Designing a nanobody against a Desulfotomaculaceae lipoyl-binding domain

A methionine next to a lysine marks the start of the strand that this nanobody approaches on its target, a lipoyl-binding domain-containing protein from Desulfotomaculaceae. All structures and outcomes here come from computational prediction of the interface, and none is measured.

Target sequence: MSENNRKTIASPVPGKVAEVKTKPGDQVKRGDLLLIVEAMKMYNRVLTPYDGVVREVAVSAGQKVNTSDPLVVIEV

Starting nanobody: QVQLVESGGGLVQAGGSLTLSCVASGRTSSVKVYGWFRQAPGKEREFVAAILLGLFMDNYADSVKGRFTISRDDAKNTVYLQMNSLKPEETAVYYCAASLTYSGTNSAESYKYWGQGTQVTVSS

In silico complex, binder last:
């Protein structure tokens, strides 16, 4: 019953979304920048672990996130 | 125990590019973060960039953002720092460091293992 070709990138840390650098329809490769999260007193670049197509961006700039909150859905 | 050996330093003209390498050996599976720091004469060691393994995150000091890129080749246990558009004030000894925790990635005190450094000299 799982949608094996869709992967949700969840926030690895609590923080605040500073910038969103991708949009639905973008093609991405492993290591490409998805968004920037302010956490651990730094601006952290959150990168995709997957090649694929961005299907959903679940957050906006300014939004607070916790560990495991969904950020981006990628079709692999 | 993790051993780190930097290479790739040298003399480069302002505006030029250089790639640093850091080969990690030993119990590298416990490493969570690799970082690059630099120390100019008479100054404290300053943060340059870090790659957070397993979290798929990296971060950069503001002064190098957009010009430097940290990356890793898992197969070679090697971390790279690609440095573009180098400035004379970036002349320093560059150090590779490894941490077993994700906290304090921009703080030298959080890194347990250090290389011996590689000299980068940027001439005007």
């Amino acid at each position: 019953m799982s949608e094996n070709n869709r992967k949700t990138i969840a926030s690895p840390v609590p923080g605040k979304v500073a910038e969103v650098k991708t949009k639905p329809g973008d093609q991405v490769k492993r290591g490409d920048l998805l968004l920037i999260v302010e956490a651990m007193k730094m601006y952290n670049r959150v990168l995709t672990p997957y090649d694929g197509v961005v299907r959903e961006v679940a957050v906006s700039a300014g939004q607070k996130v916790n560990t495991s909150d969904p950020l981006v859905v990628i079709e692999v | 125990q993790v051993q780190l050996v930097e290479s790739g330093g040298g003399l480069v003209q302002a505006g030029g590019s250089l790639t640093l390498s850091c080969v990690a050996s030993g119990r590298t599976s416990s490493v969570k973060v690799y970082g690059w720091f630099r120390q100019a004469p008479g100054k404290e060691r300053e943060f340059v960039a870090a790659i957070l393994l397993g979290l798929f995150m990296d971060n950069y000091a503001d002064s190098v953002k957009g010009r430097f890129t940290i990356s890793r080749d898992d197969a070679k246990n090697t971390v790279y720092l690609q440095m573009n558009s180098l400035k004379p004030e970036e002349t320093a000894v560059y150090y590779c460091a490894a941490s077993l925790t994700y906290s304090g990635t921009n703080s030298a005190e959080s890194y347990k293992y250090w290389g011996q450094g590689t000299q980068v000299t940027v001439s005007s």

Numbering is sequential along each chain and follows no antibody scheme. The site comprises the target's strand from Met42 to Leu47 and nearby loop residues, including Pro12, Val13, Arg30, Met40 and Pro49. Every swap is made in the nanobody, and each variant is compared with the baseline, the best design so far.

1. Problem: What does Met57Leu do in CDR2? Solution: The variant ranks far lower. Met57 rests against the target's Pro12, Val13, Asn44 and Val46, whereas leucine yields no reliable bound model. Both are hydrophobic, so the fit probably depends on methionine's longer, unbranched chain.

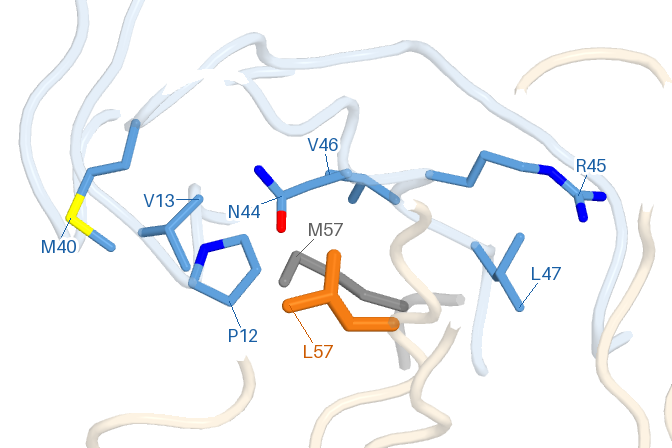
Met57Leu near the target's Pro12, Val13, Asn44 and Val46, with the old side chain gray, the new one orange and target residues blue. Each close-up shows one of several predicted models, with close polar atoms joined by dashes; some don't hold up in repeat predictions, and the text doesn't count them.

2. Problem: How does Asn106Arg in CDR3 fare? Solution: Predicted binding is sharply reduced. Either side chain touches the target's Met42, so contacts alone do not explain the drop. A positive charge may be unwelcome near the target's Lys41.

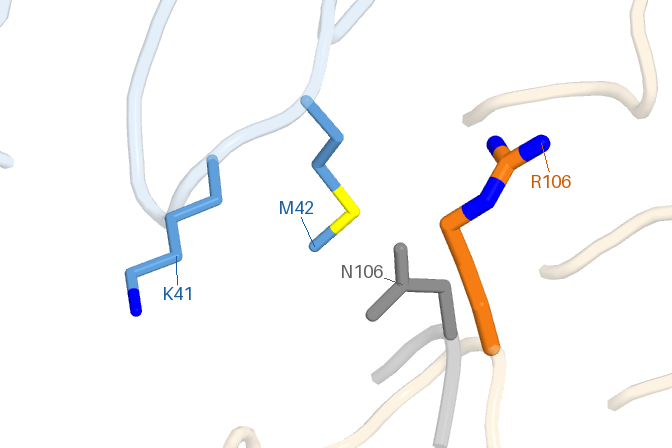
Asn106Arg beside the target's Lys41 and Met42.

3. Problem: What follows from Asn59Thr in CDR2? Solution: The modelled interface deteriorates greatly. Threonine keeps asparagine's contact with the target's Met42 and hydrogen bond to Asn44, and also packs against Asn44. The binder's Tyr60 and Asp62 even gain backbone hydrogen bonds to the target's Tyr43 and Lys41, respectively. These gains leave the result unexplained.

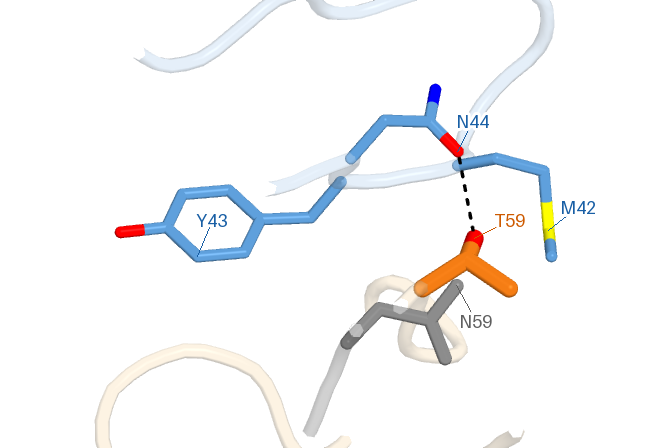
Asn59Thr with the target's Met42, Tyr43 and Asn44.

4. Problem: What is the effect of Thr105Ile in CDR3? Solution: It strongly underperforms in silico. Threonine only grazes the target's Met42, while isoleucine packs against it, and the binder's Asn59 gains a hydrogen bond to the target's Tyr43 backbone. Here too, the added contacts offer no reason for the decline.

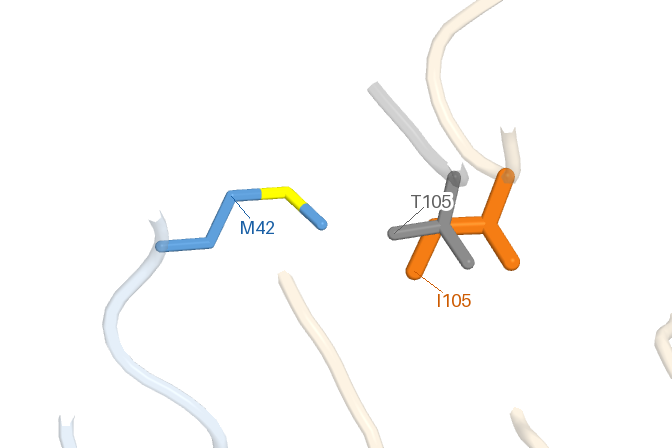
Thr105Ile next to the target's Met42.

5. Problem: How does Asp58Phe in CDR2 compare with the baseline? Solution: It is predicted to impair binding severely. Asp58 meets the target's Arg45 through backbone hydrogen bonding, packing and a salt bridge. Phenylalanine cannot form that salt bridge, a likely reason why the variant has no dependable placement.

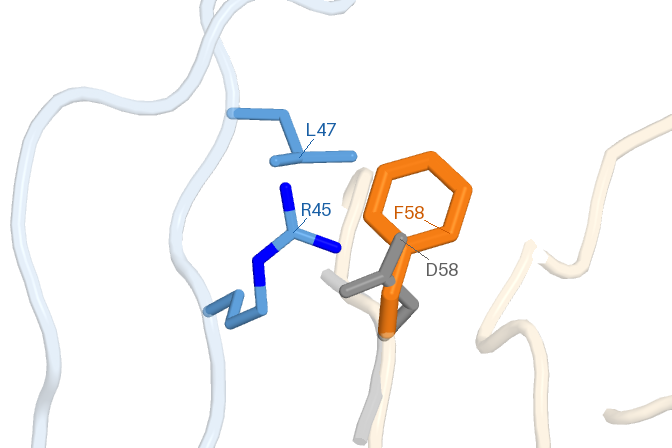
Asp58Phe, laid onto the earlier design's pose, with the target's Arg45 and Leu47.

6. Problem: What does Leu55Trp do in CDR2? Solution: The modelled interface improves. Leucine reaches only the target's Pro12, but tryptophan also covers Val13 and Met40, while the binder's Met57 gives up its contact with Val13. The broad ring seems to suit this nonpolar patch. Trp55 joins the baseline.

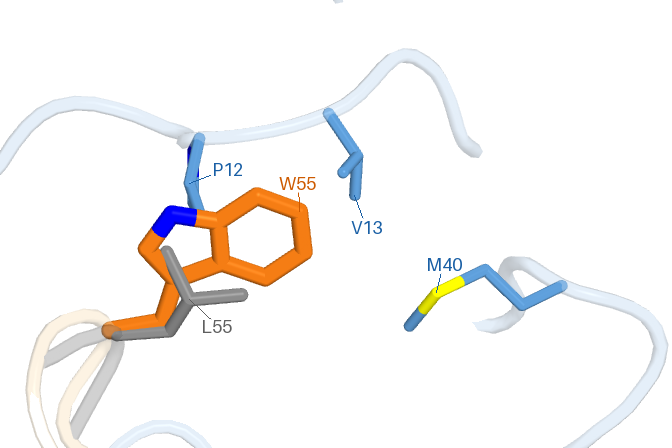
Leu55Trp against the target's Pro12, Val13 and Met40.

7. Problem: How does Thr105Lys fare? Solution: It ranks far lower. Threonine's light touch on the target's Met42 gives way to an uncertain complex. Since isoleucine also fares badly, this position may not tolerate larger side chains, charged or neutral.

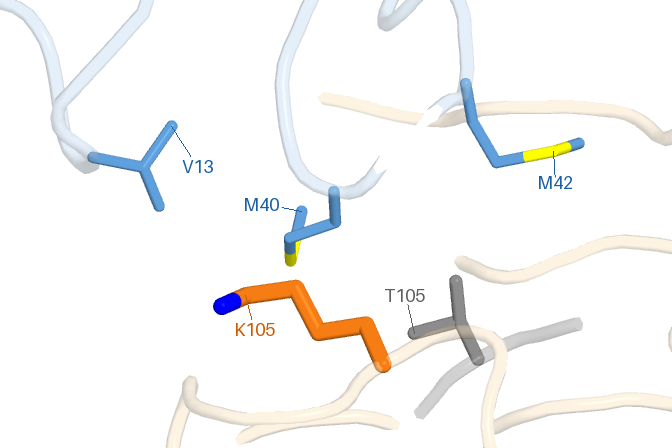
Thr105Lys with the target's Val13, Met40 and Met42.

8. Problem: What happens with Asn59Tyr? Solution: Predicted binding is greatly reduced, and no trustworthy arrangement emerges. Asparagine fits against the target's Met42 while hydrogen bonding to Asn44. A bulky phenol ring probably cannot reproduce that geometry.

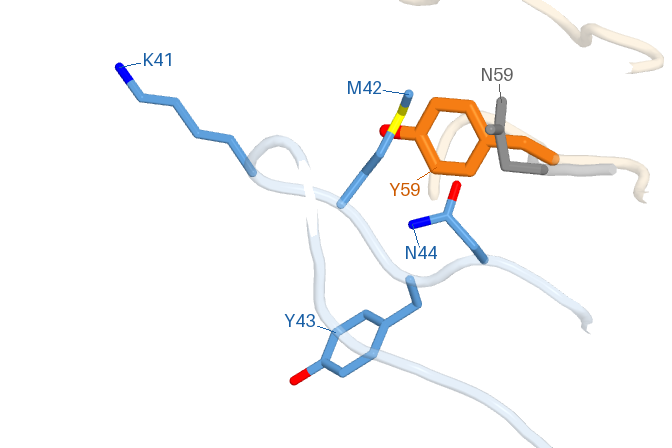
Asn59Tyr, laid onto the earlier design's pose, beside the target's Lys41 through Asn44.

9. Problem: What is the outcome of Asp58Glu? Solution: The variant underperforms badly in silico, with no convincing bound model. Glutamate keeps the negative charge but adds a methylene group. Aspartate's pairing with the target's Arg45 therefore seems to depend on length as well as charge.

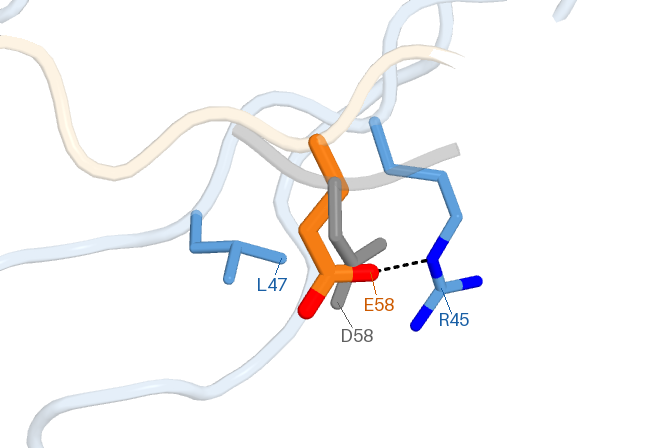
Asp58Glu with the target's Arg45 and Leu47.

10. Problem: How does Phe56Tyr in CDR2 change the prediction? Solution: The variant ranks far lower. Phe56 lies against the target's Arg30 and Pro49, and its backbone hydrogen bonds to that of Leu47. With tyrosine the docking becomes uncertain, suggesting that the added hydroxyl is poorly accommodated.

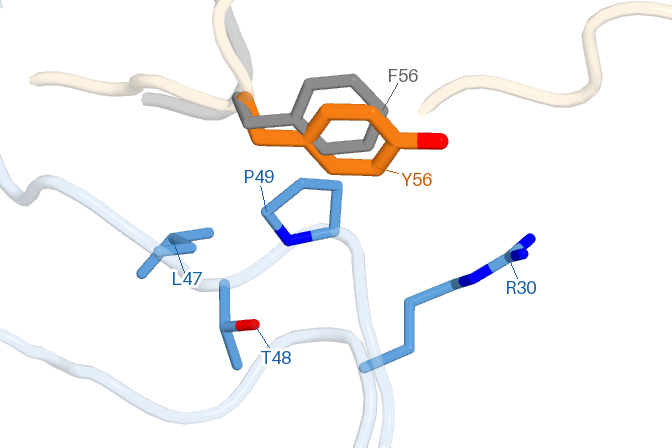
Phe56Tyr among the target's Arg30, Leu47, Thr48 and Pro49.

11. Problem: What does Asn106Asp do? Solution: It is predicted to improve binding. Aspartate retains asparagine's packing against the target's Met42, and the binder's framework Phe47 gains contact with Met42 relative to the baseline. A negative charge near the target's Lys41 may help, consistent with the arginine result, although no salt bridge appears. Asp106 is carried forward with Trp55.

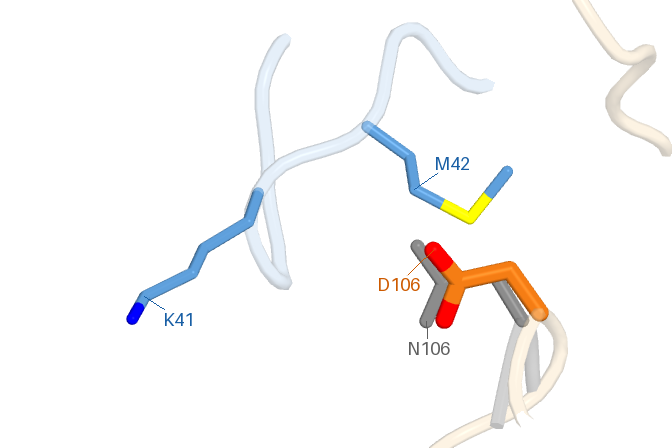
Asn106Asp beside the target's Lys41 and Met42.

12. Problem: How does Leu52Val in CDR2 fare? Solution: The modelled interface deteriorates sharply, leaving no reliable placement. Leu52 only brushes the target's Met40, which hardly accounts for such a loss. It may instead support the shape of CDR2 in a way that the shorter valine cannot.

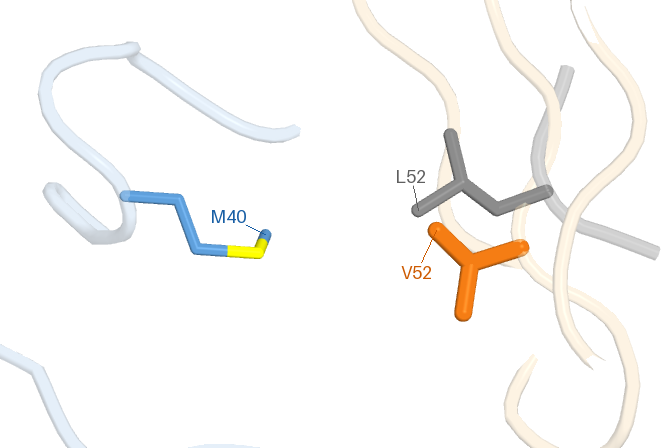
Leu52Val near the target's Met40.

13. Problem: What follows from Asn59Asp? Solution: Predicted binding is drastically reduced, and the nanobody's position becomes uncertain. Aspartate matches asparagine in size but is charged and lacks its side-chain hydrogen-bond donor. Together with threonine and tyrosine, this suggests that the spot by the target's Met42 and Asn44 needs both the amide's shape and its chemistry.

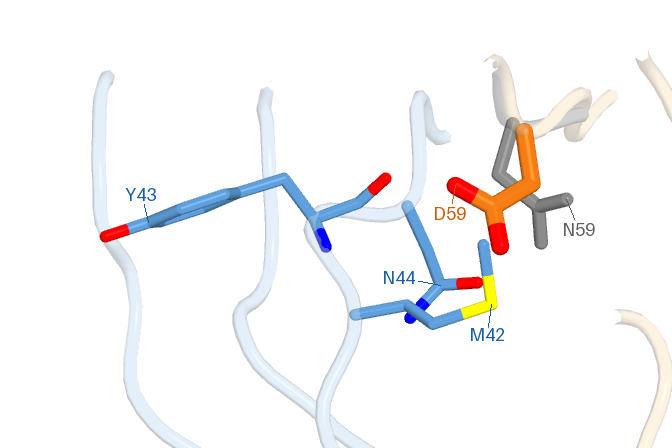
Asn59Asp, laid onto the earlier design's pose, with the target's Met42, Tyr43 and Asn44.

14. Problem: How does Phe56Tyr fare on the baseline containing Asp106? Solution: It ranks lower, though by less than before. Tyrosine keeps the backbone hydrogen bond to the target's Leu47 and the packing against Pro49, but loses contact with Arg30. On both backgrounds, the plain phenyl ring appears to fit better.

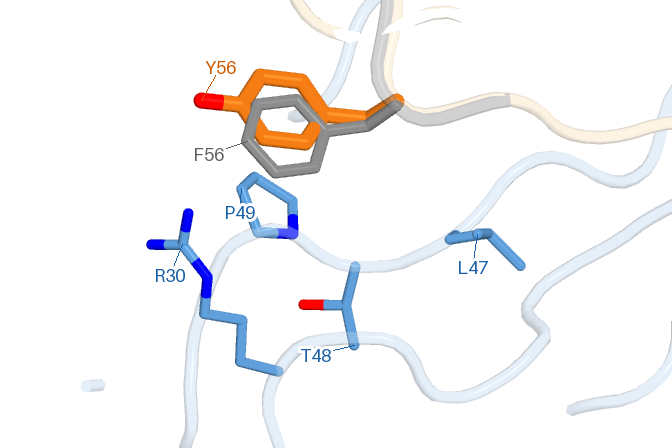
Phe56Tyr with the target's Arg30, Leu47, Thr48 and Pro49.

15. Problem: What is the effect of Asp106Gly? Solution: The variant falls far lower in the ranking. Glycine scarcely reaches the target's Met42. The binder's Trp55 also loses the target's Val13 and Met40, and Tyr60 loses its hydrogen bond to Arg45, although Phe56 gains packing against Leu47. Removing this CDR3 side chain seems to unsettle the wider interface.

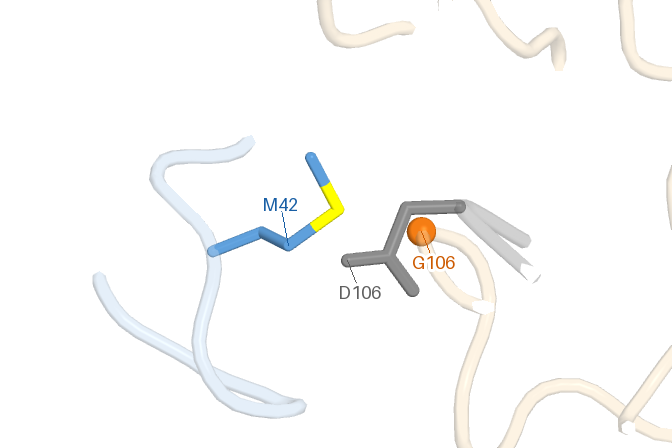
Asp106Gly next to the target's Met42.

16. Problem: What happens with Trp55Leu? Solution: It underperforms in silico. Leucine keeps the target's Pro12 but lets go of Val13 and Met40. The binder's Met57 regains Val13, while its Asp74 loses a salt bridge to the target's Arg30. This reversal supports the value of the larger ring with Asp106 present too.

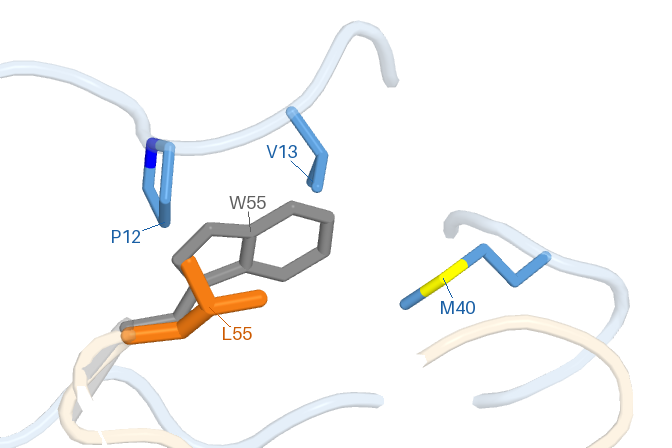
Trp55Leu against the target's Pro12, Val13 and Met40.

17. Problem: How does Tyr102Lys in CDR3 compare? Solution: It is predicted to impair binding substantially. Both residues make only glancing contact with the target's Met40, but with lysine the binder's Trp55 no longer packs against that methionine. Tyrosine may help indirectly by holding the nearby side chains in place.

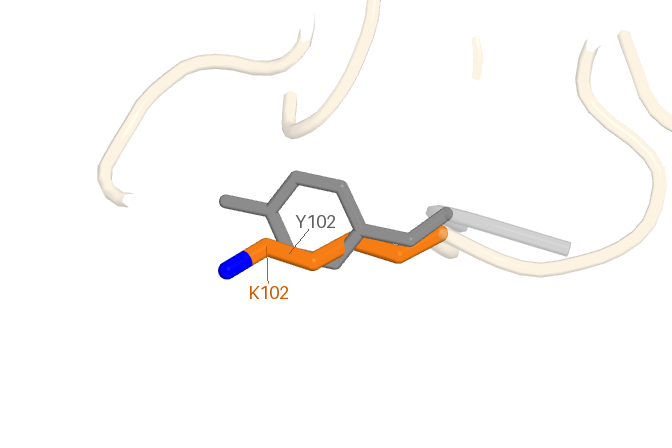
Tyr102Lys, with no target residue close enough to be drawn.

18. Problem: What does Leu52Pro do? Solution: Predicted binding is heavily reduced, and no credible complex forms in the model. Proline restricts the backbone and, like valine, lacks leucine's reach. Because Leu52 hardly meets the target's Met40, disturbed support for CDR2 is again a plausible cause.

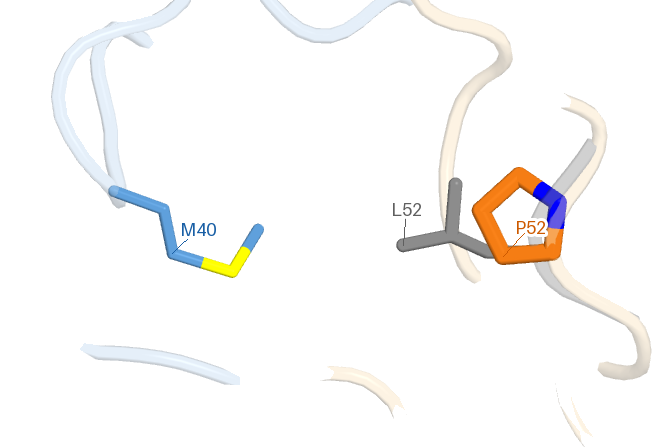
Leu52Pro, laid onto the earlier design's pose, near the target's Met40.

19. Problem: What is the outcome of Phe56Ser? Solution: The modelled interface deteriorates severely, with no settled placement. Serine could in principle keep the backbone hydrogen bond to the target's Leu47, but it has no ring to lay against Arg30 and Pro49. That packing probably helps anchor this end of the site.

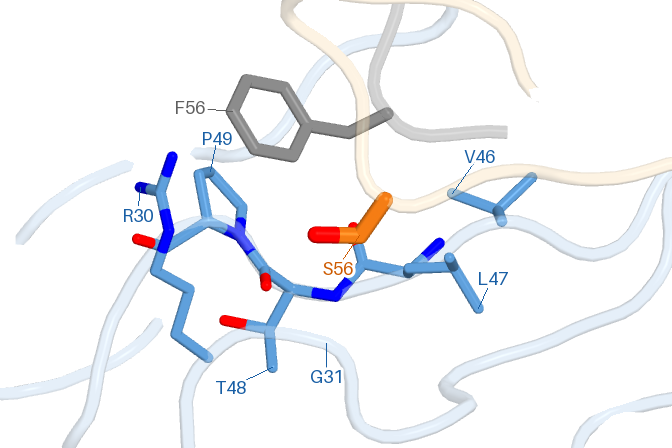
Phe56Ser, laid onto the earlier design's pose, with the target's Arg30, Leu47 and Pro49 among the residues drawn.

The best design overall carries Leu55Trp and Asn106Asp. It ranks higher than the starting nanobody, and its interface is predicted with confidence.

Final nanobody: QVQLVESGGGLVQAGGSLTLSCVASGRTSSVKVYGWFRQAPGKEREFVAAILLGWFMDNYADSVKGRFTISRDDAKNTVYLQMNSLKPEETAVYYCAASLTYSGTDSAESYKYWGQGTQVTVSS

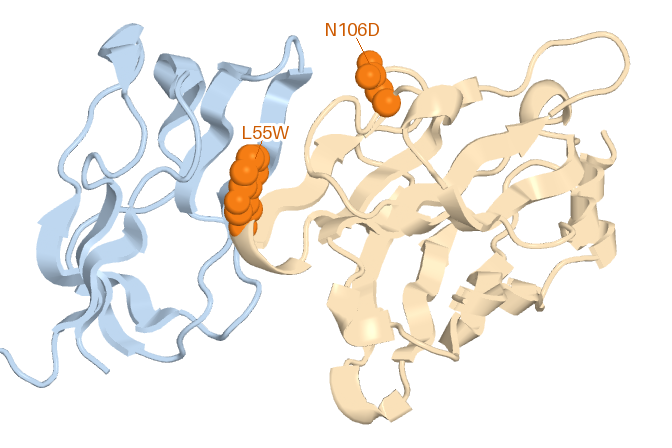
The whole final complex, with the target pale blue, the binder pale orange and the side chains that differ from the start as orange spheres.

For this target, the predictions favor a CDR2 that runs along the exposed strand, with the backbones of binder residues 56 and 58 hydrogen bonded to the target's Leu47 and Arg45. They favor tryptophan at 55 over the target's Pro12, Val13 and Met40, phenylalanine at 56 against Arg30 and Pro49, and a flexible methionine at 57 among Pro12, Asn44, Arg45 and Val46. The short acid Asp58 pairs with the target's Arg45, and the neutral amide Asn59 with its Asn44.

Around this core, the favored design sets a short acidic side chain at 106 and framework Phe47 against the target's Met42. The binder's Tyr60 hydrogen bonds to the target's Arg45, and its Asp74 forms a salt bridge with Arg30, though no framework position is tested by a swap.

The predictions argue against positive charges at binder positions 102, 105 and 106, extra bulk at 105, and glycine at 106. They also disfavor even conservative swaps at 56 through 59, and replacing Leu52 despite its slight contact with the target. Added contacts alone are no guarantee of better predicted binding.